The target is a 4'-phosphopantetheinyl transferase domain-containing protein from Streptomycetaceae: MAGLALAGPTGAVLAAAGDVRELLTRTELDRAGALRSAADRDDFLAAHALVRLCAGRLLGRPAQSLTVVQSCGSCERPHGRPRLVEAPATAVSLAHARGWVAAAAADGPVGVDVEAVDGTDVDWRTAEAVCTGKELAALRSDTHPRRAFLRQWVRKESLVKVGAGTLDEPARLDVPVYGQEPPRWHGWRLLDWGCAQAVGCVAAREEMRLRLLG

The starting binder is a nanobody, numbered sequentially rather than by an antibody scheme: AVQLQASGGGFVQPGGSLRLSCAASGFKFYSYKMGWFRQAPGKEREFVSAIEKSDGYTYYADSVKGRFTISRDNSKNTVYLQMNSLRAEDTATYYCAAGIGLAGLAVKNFVYWGQGTQVTVSS

Backbone model:
Amino acid sequence: MAGLALAGPTGAVLAAAGDVRELLTRTELDRAGALRSAADRDDFLAAHALVRLCAGRLLGRPAQSLTVVQSCGSCERPHGRPRLVEAPATAVSLAHARGWVAAAAADGPVGVDVEAVDGTDVDWRTAEAVCTGKELAALRSDTHPRRAFLRQWVRKESLVKVGAGTLDEPARLDVPVYGQEPPRWHGWRLLDWGCAQAVGCVAAREEMRLRLLG
Amino acid sequence: AVQLQASGGGFVQPGGSLRLSCAASGFKFYSYKMGWFRQAPGKEREFVSAIEKSDGYTYYADSVKGRFTISRDNSKNTVYLQMNSLRAEDTATYYCAAGIGLAGLAVKNFVYWGQGTQVTVSS
Repeated sequence: MAGLALAGPTGAVLAAAGDVRELLTRTELDRAGALRSAADRDDFLAAHALVRLCAGRLLGRPAQSLTVVQSCGSCERPHGRPRLVEAPATAVSLAHARGWVAAAAADGPVGVDVEAVDGTDVDWRTAEAVCTGKELAALRSDTHPRRAFLRQWVRKESLVKVGAGTLDEPARLDVPVYGQEPPRWHGWRLLDWGCAQAVGCVAAREEMRLRLLG
Repeated sequence: AVQLQASGGGFVQPGGSLRLSCAASGFKFYSYKMGWFRQAPGKEREFVSAIEKSDGYTYYADSVKGRFTISRDNSKNTVYLQMNSLRAEDTATYYCAAGIGLAGLAVKNFVYWGQGTQVTVSS
């Protein structure tokens, strides 16, 4: 069994998850409570519930039986990848952005990212910092440059999550231009998904199945 | 225009506390990792703390770990730094900054910078 990804609006995921307080650990609930925005809390809760729903479907286990931990050793680099206590050989990833959540589970390394498409404006200083010249040219010629930028961005973030690279020098993550080149990068498969309000990507070595909720 | 307006600095005795705030505008605050850096006269700007955009994961320089706490409020486009048990060596101008996703925590990994707020810990 290769892998599964699930994504959807926060509200739809919370409705599907039932009582998230019965799914999540005290640590996760405390972390959610520390977020000052109710919207951020809901996204966090939904994403952490979704990763259990996703892994549960992959493993044939109830979501309630799965414990998610995010621990990072003392380091200055971005870490804290989620792990399953009961199934440590199963890799998981989760992401959320402004009312959208995504999760993935696989027998090998997997990374997922999602971004909300809110408006049409590109932060061009950011785009110039993270994109190659080829990617920038594609953005500048695109009729929806904000969405085009986010397509490249979620691909890069998903690859960082699998450990395939870093964003210290983002131009080294010269991912294929979305819609113009095969969705592969140095043996990684890139599974893109989206709707009018959000774009996402899953990075994995093996083929992944994706299901949109809601 | 992008603005990061840092405030909350001042004079404090060793062992005291300060809370810094940084209000952001002109960019999609929720999509950025936020960080605090500091610079004493004649020294390089150095990393203090950062907080991720989505999961709220936090990072601290070894010199401030256990004493400082970073937090953010995406509904107010604001990042905070609670500074406790302040020491003379914490005296610096503190800058907030917005950084790119899962990039590292070096100065080069942050694309927007505030004007800074002075923190002076006098013995």

The site is largely polar, with a hydrophobic patch around target V130 and W153. The nanobody's CDR1 hydrogen-bonds to target E115, D118 and D123, while CDR2 lies against H96 and forms a salt bridge with E115. CDR3 covers the patch and reaches target E157 and the loop around D168, and the framework leans on target R36 and D40. All structures and binding effects here are computed predictions, not measurements.

## Mutant 1: K28E, Y30F, Y57R

Binder K28 hydrogen-bonds to the backbone of target D118 and rests against D118 and R146. Binder Y30 lies on target R98 and also bonds to D118, while Y57 only grazes target H79. Changing all three brings a large predicted loss, and the starting design remains the current lead.

The mutant has no reliable pose to inspect. A negative charge beside target D118 and the missing hydroxyl at binder position 30 are both plausible causes.

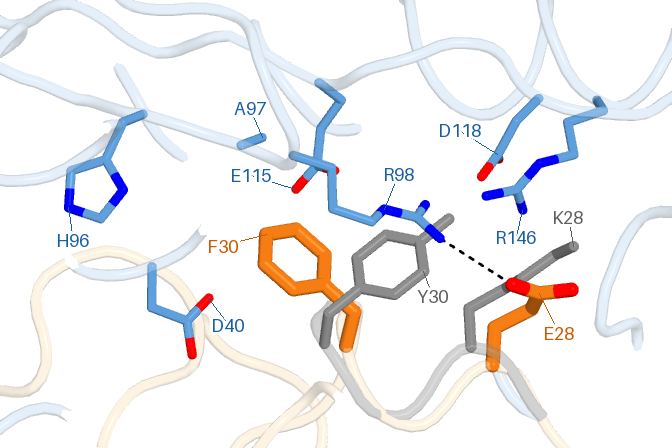
Binder Y30F and K28E, with old side chains in gray and new ones in orange, near target R98, D118 and R146 in blue. In every panel, a dashed line is a polar contact in that particular model; a bond that most other predictions lack is treated as absent in the text.

## Mutant 2: Y30G, Y32R, I100M

These edits replace Y30, on target R98 and D118; Y32, which hydrogen-bonds to target D123 and T126; and I100, seated on target V130 and W153. Predicted affinity falls sharply, and the edits are dropped.

The nanobody cannot be placed with confidence. Removing two CDR1 rings may strip away too much packing, though the methionine could also contribute.

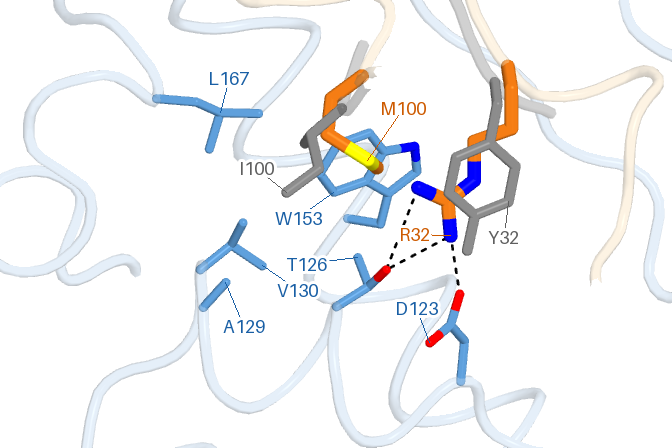
Binder I100M and Y32R with target D123, T126, V130 and W153.

## Mutant 3: S31N, S54Y

Binder S31 in CDR1 hydrogen-bonds to target E115, and S54 in CDR2 sits against target H96, bonding to it through the main chain. With both enlarged, computed binding goes up, and this becomes the current lead.

N31 now bonds to both target E115 and R146. Y54 spreads over target H96, A97 and E115 and hydrogen-bonds to the glutamate, while binder L102 loses touch with target K161. The longer side chains probably reach partners that the serines cannot, but neither edit can be credited alone.

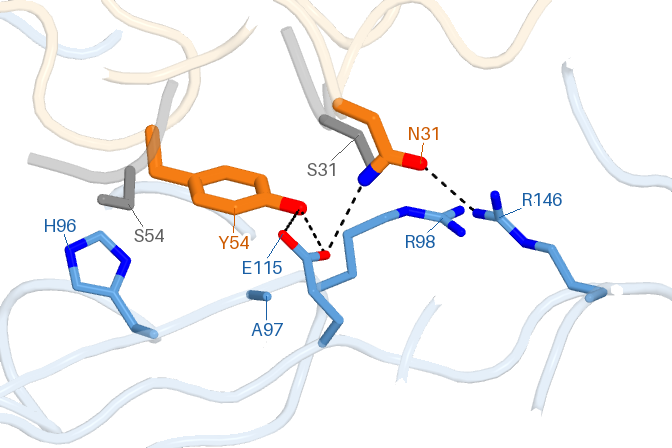
Binder S54Y and S31N beside target H96, A97, E115 and R146.

## Mutant 4: Y57T, L102T

In the current lead, Y57 rests on target H79, and L102 in CDR3 contacts target P78, E157 and V160. Threonine at both positions leaves predicted affinity about level, so the pair is not kept.

T57 still meets target H79, and T102 trades the leucine's packing for a hydrogen bond to target E157. Binder K53 loses its salt bridge to that same glutamate, so the changes may cancel.

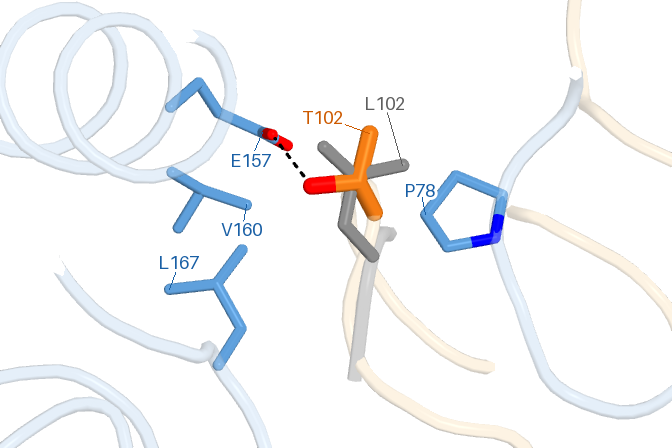
Binder L102T among target P78, E157 and V160.

## Mutant 5: K53N, N109G

Binder K53 in CDR2 forms salt bridges with target E115 and E157, and N109 in CDR3 bonds to the backbone of target D168. Replacing them gives a large predicted loss, and the current lead stands.

No trustworthy pose emerges. A neutral, shorter asparagine presumably cannot stand in for a lysine between two carboxylates, although the glycine might also loosen CDR3.

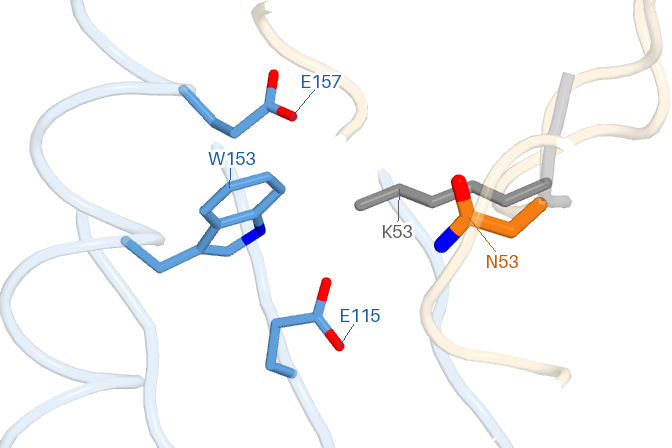
Binder K53N with target E115, W153 and E157.

## Mutant 6: Y30E

This single edit puts a glutamate where the ring of binder Y30 lies on target R98. Computed binding goes down steeply, so the tyrosine stays.

The pose is uncertain, but the loss belongs to this position. Glutamate might in principle pair with the arginine, yet it lacks a flat face and brings negative charge near target D118, and either could be costly.

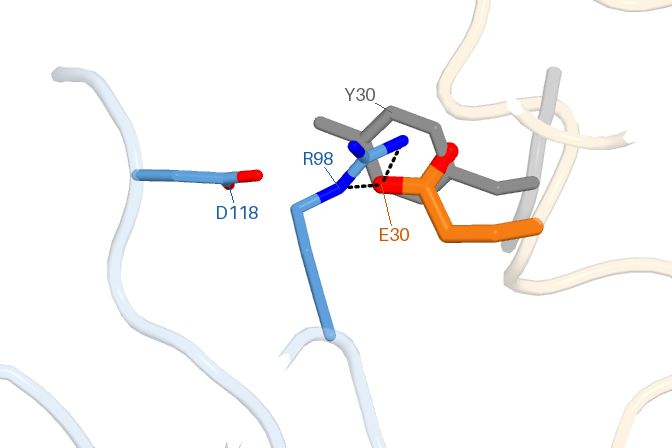
Binder Y30E near target R98 and D118.

## Mutant 7: Y30H, Y54V, K108Y

Binder Y30 leans on target R98, Y54 covers target H96, A97 and E115, and K108 in CDR3 just brushes target D168. With all three changed, the modelled interface deteriorates severely, and nothing is carried forward.

There is no dependable pose to explain it. Every mutant so far that replaces Y30 fares badly, which makes the histidine a suspect without clearing the other edits.

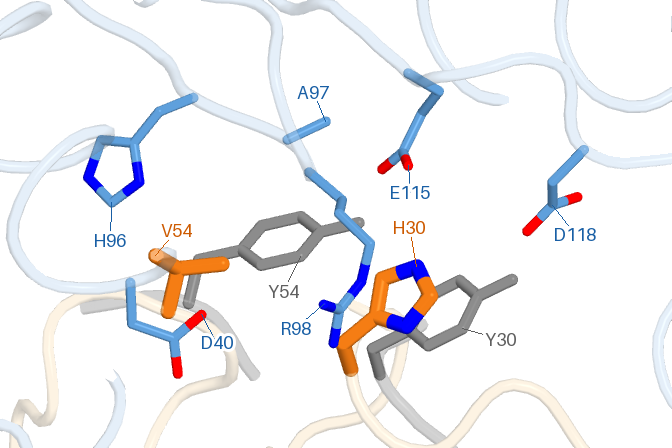
Binder Y54V and Y30H with target H96, R98, E115 and D118.

## Mutant 8: I100Y

Binder I100 in CDR3 nestles against the target's helical residues A129, V130 and W153. Tyrosine here leaves computed binding essentially unchanged, and the current lead keeps its isoleucine.

The ring holds on to target W153 but exchanges A129 and V130 for T126 and F149, and binder V111 settles onto target R125. The patch seems to accept either set of contacts.

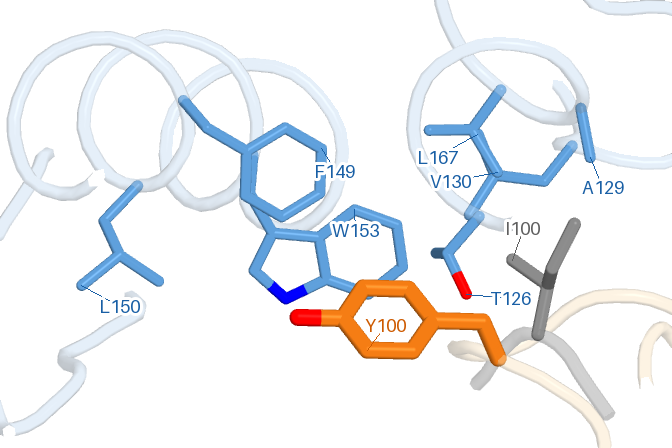
Binder I100Y among target T126, V130, F149 and W153.

## Mutant 9: Y54N, Y57T, I100Y

Here the edits fall on Y54, over target H96, A97 and E115; Y57, on target H79; and I100, in the hydrophobic patch. The result is a predicted gain, and all three enter the current lead.

N54 lies against target H96 and bonds to its backbone, T57 hydrogen-bonds to target H79, and Y100 again meets target T126, F149 and W153. Binder V111 and Y112 add packing on target R125 and D123 respectively, while K53 gives up its bridge to target E157. An amide suits an exposed backbone group, so N54 may be helping, but it is not tested alone.

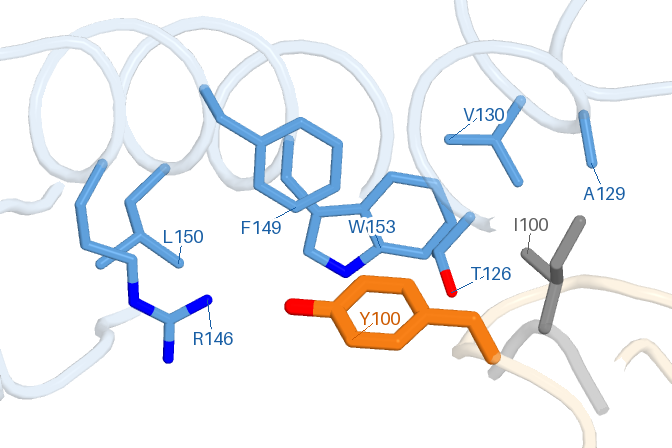
Binder I100Y with target T126, R146, F149 and W153.

## Mutant 10: Y112Q

Binder Y112, at the end of CDR3, hydrogen-bonds to target D123 and lies across D123 and R125. Predicted affinity holds about steady with glutamine, and the edit is not retained.

Q112 only skims target R125 and T126, and binder V111 loses its packing on R125. A new hydrogen bond from binder N109 to target D168 may compensate, or the ring may simply contribute little.

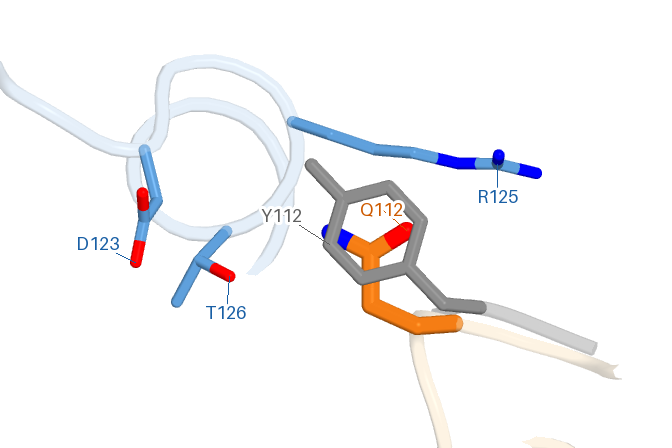
Binder Y112Q beside target D123, R125 and T126.

## Mutant 11: Y32N, T57N, L102W

Binder Y32 hydrogen-bonds to target D123 and T126, T57 bonds to target H79, and L102 rests on target E157 and V160. Predicted affinity falls a long way, leaving the current lead in place.

N32 makes no lasting contact, N57 merely grazes target R31 and G80, and W102 retains only target V160. New contacts from binder K28 and K108 do not make up the difference. Asparagine is probably too short at position 32, and tryptophan may be too bulky at 102.

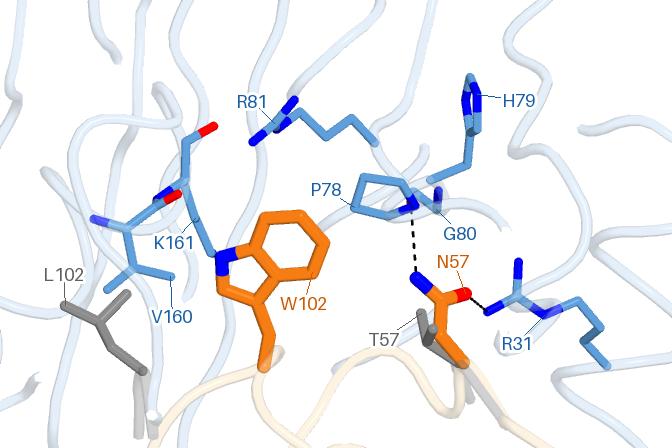
Binder L102W and T57N near target R31, H79, G80 and V160, with the old binder laid onto the new pose.

## Mutant 12: Y59A, G101V

Binder Y59 in CDR2 lies along target E76 and R77, while G101 in CDR3 scarcely reaches target W153 and E157. The pair produces a large predicted loss and is set aside.

A59 has only a glancing contact with target C75. V101 presses on target E157, and binder D55 gains a salt bridge to target R31. The cost could come from the missing ring, or from a branched side chain where the loop needs glycine's flexibility.

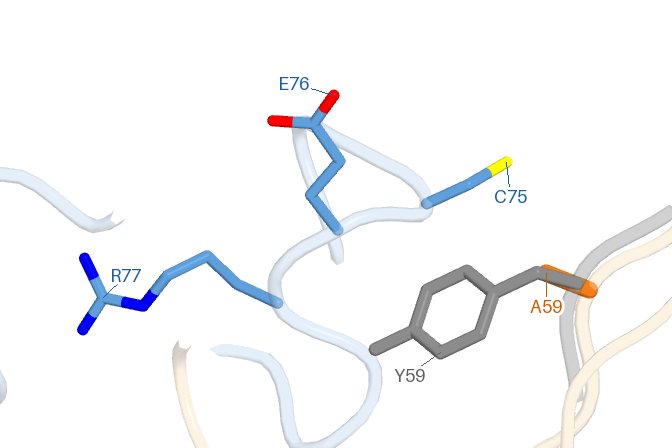
Binder Y59A with target C75, E76 and R77.

## Mutant 13: Y112D

Binder Y112, on target D123 and R125, now becomes aspartate. Computed binding goes down, and the tyrosine is kept.

D112 forms a salt bridge with target R125 but sits close to the like-charged D123, and binder V111 loses both its backbone hydrogen bond and its packing with R125. Since glutamine is tolerated here, the charge is a likelier culprit than the absent ring.

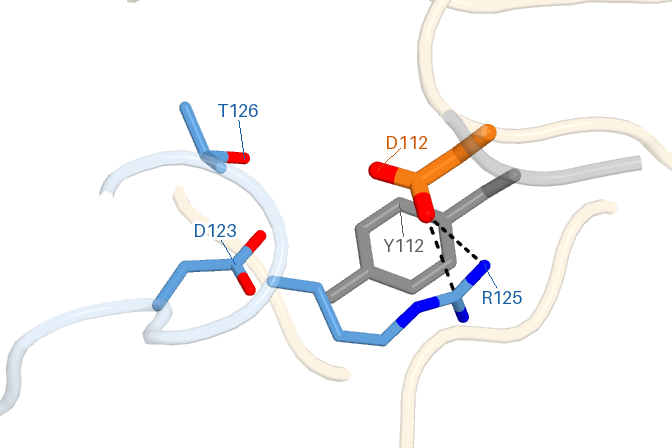
Binder Y112D near target D123, R125 and T126.

## Mutant 14: L102T

Binder L102, against target E157 and V160, is changed to threonine on its own. The modelled interface improves, and the mutant becomes the current lead.

T102 stays against target E157 and hydrogen-bonds to it through both side chain and backbone, although binder Y59 slips off target R77. A small hydroxyl-bearing residue probably suits the carboxylate better than leucine does. The same edit gives no net predicted gain in mutant 4, perhaps because binder K53 loses its bridge to E157 there, whereas here that bridge is already gone.

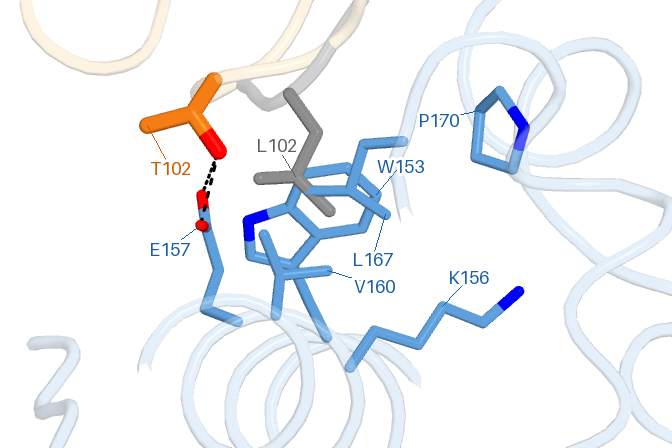
Binder L102T with target W153, E157 and V160.

## Mutant 15: T57Q, Y100L

Binder T57 now only brushes target R31, while Y100 sits against target T126, F149 and W153. With both replaced, predicted affinity falls steeply, and neither edit is kept.

Q57 makes only faint contacts around target H79, and L100 keeps target T126 and W153 but misses F149. Further along CDR3, new contacts form, but G104 loses its main-chain bond to target L167 and K108 its salt bridge to target E169. A shifted loop may be responsible, though the contacts do not settle it. Losing aromaticity is not a sufficient explanation, since isoleucine matches tyrosine in mutant 8.

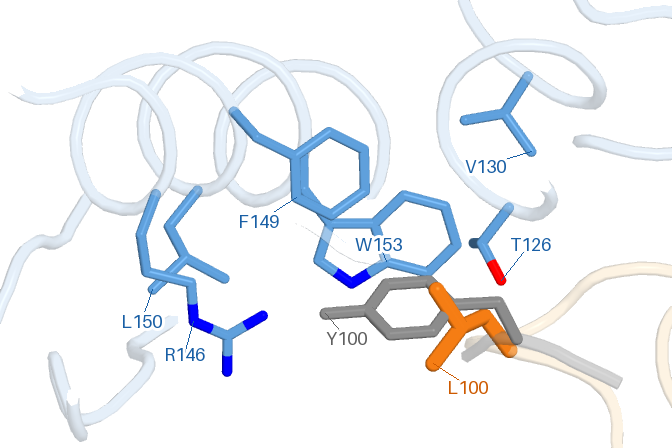
Binder Y100L among target T126, F149 and W153.

## What this target wants

The best design is mutant 14, which carries S31N, S54N, Y57T, I100Y and L102T and shows a large predicted gain over the start, with a confidently modelled interface.

Its sequence is: AVQLQASGGGFVQPGGSLRLSCAASGFKFYNYKMGWFRQAPGKEREFVSAIEKNDGTTYYADSVKGRFTISRDNSKNTVYLQMNSLRAEDTATYYCAAGYGTAGLAVKNFVYWGQGTQVTVSS

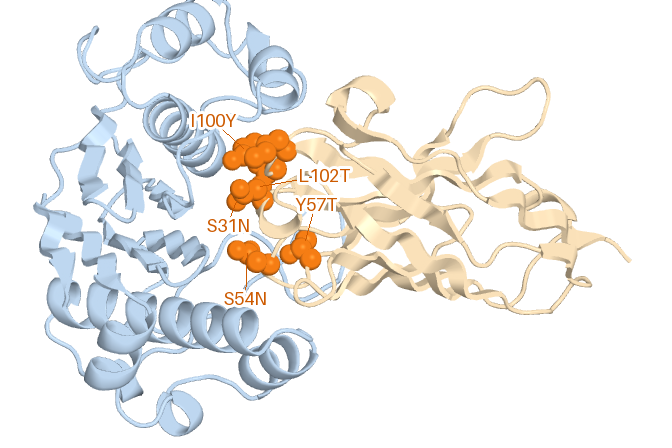
The final complex, with the target in pale blue, the binder in pale orange and side chains that differ from the start as orange spheres.

The predictions favor hydrogen-bond donors and positive charge facing the target's carboxylates. In CDR1, that means K28 and Y30 at target D118, with the ring on R98, and Y32 at target D123 and T126. In the other loops, it means K53 at target E115 and T102 at target E157. Single edits support Y30 and T102, while the rest are inferred from contacts and combined edits.

They also favor a combination with binder amides at 31 and 54, facing target R146 and H96, and a substantial side chain at 100, tyrosine or isoleucine, against target W153. Binder position 112 accepts tyrosine or glutamine.

The models disfavor acidic residues at binder positions 30 and 112, where a target arginine has an aspartate close by. Less certainly, they argue against reversing the charge of binder K28, neutralizing K53, shortening Y32 or Y59, putting leucine at 100, and adding bulk at 101 or 102.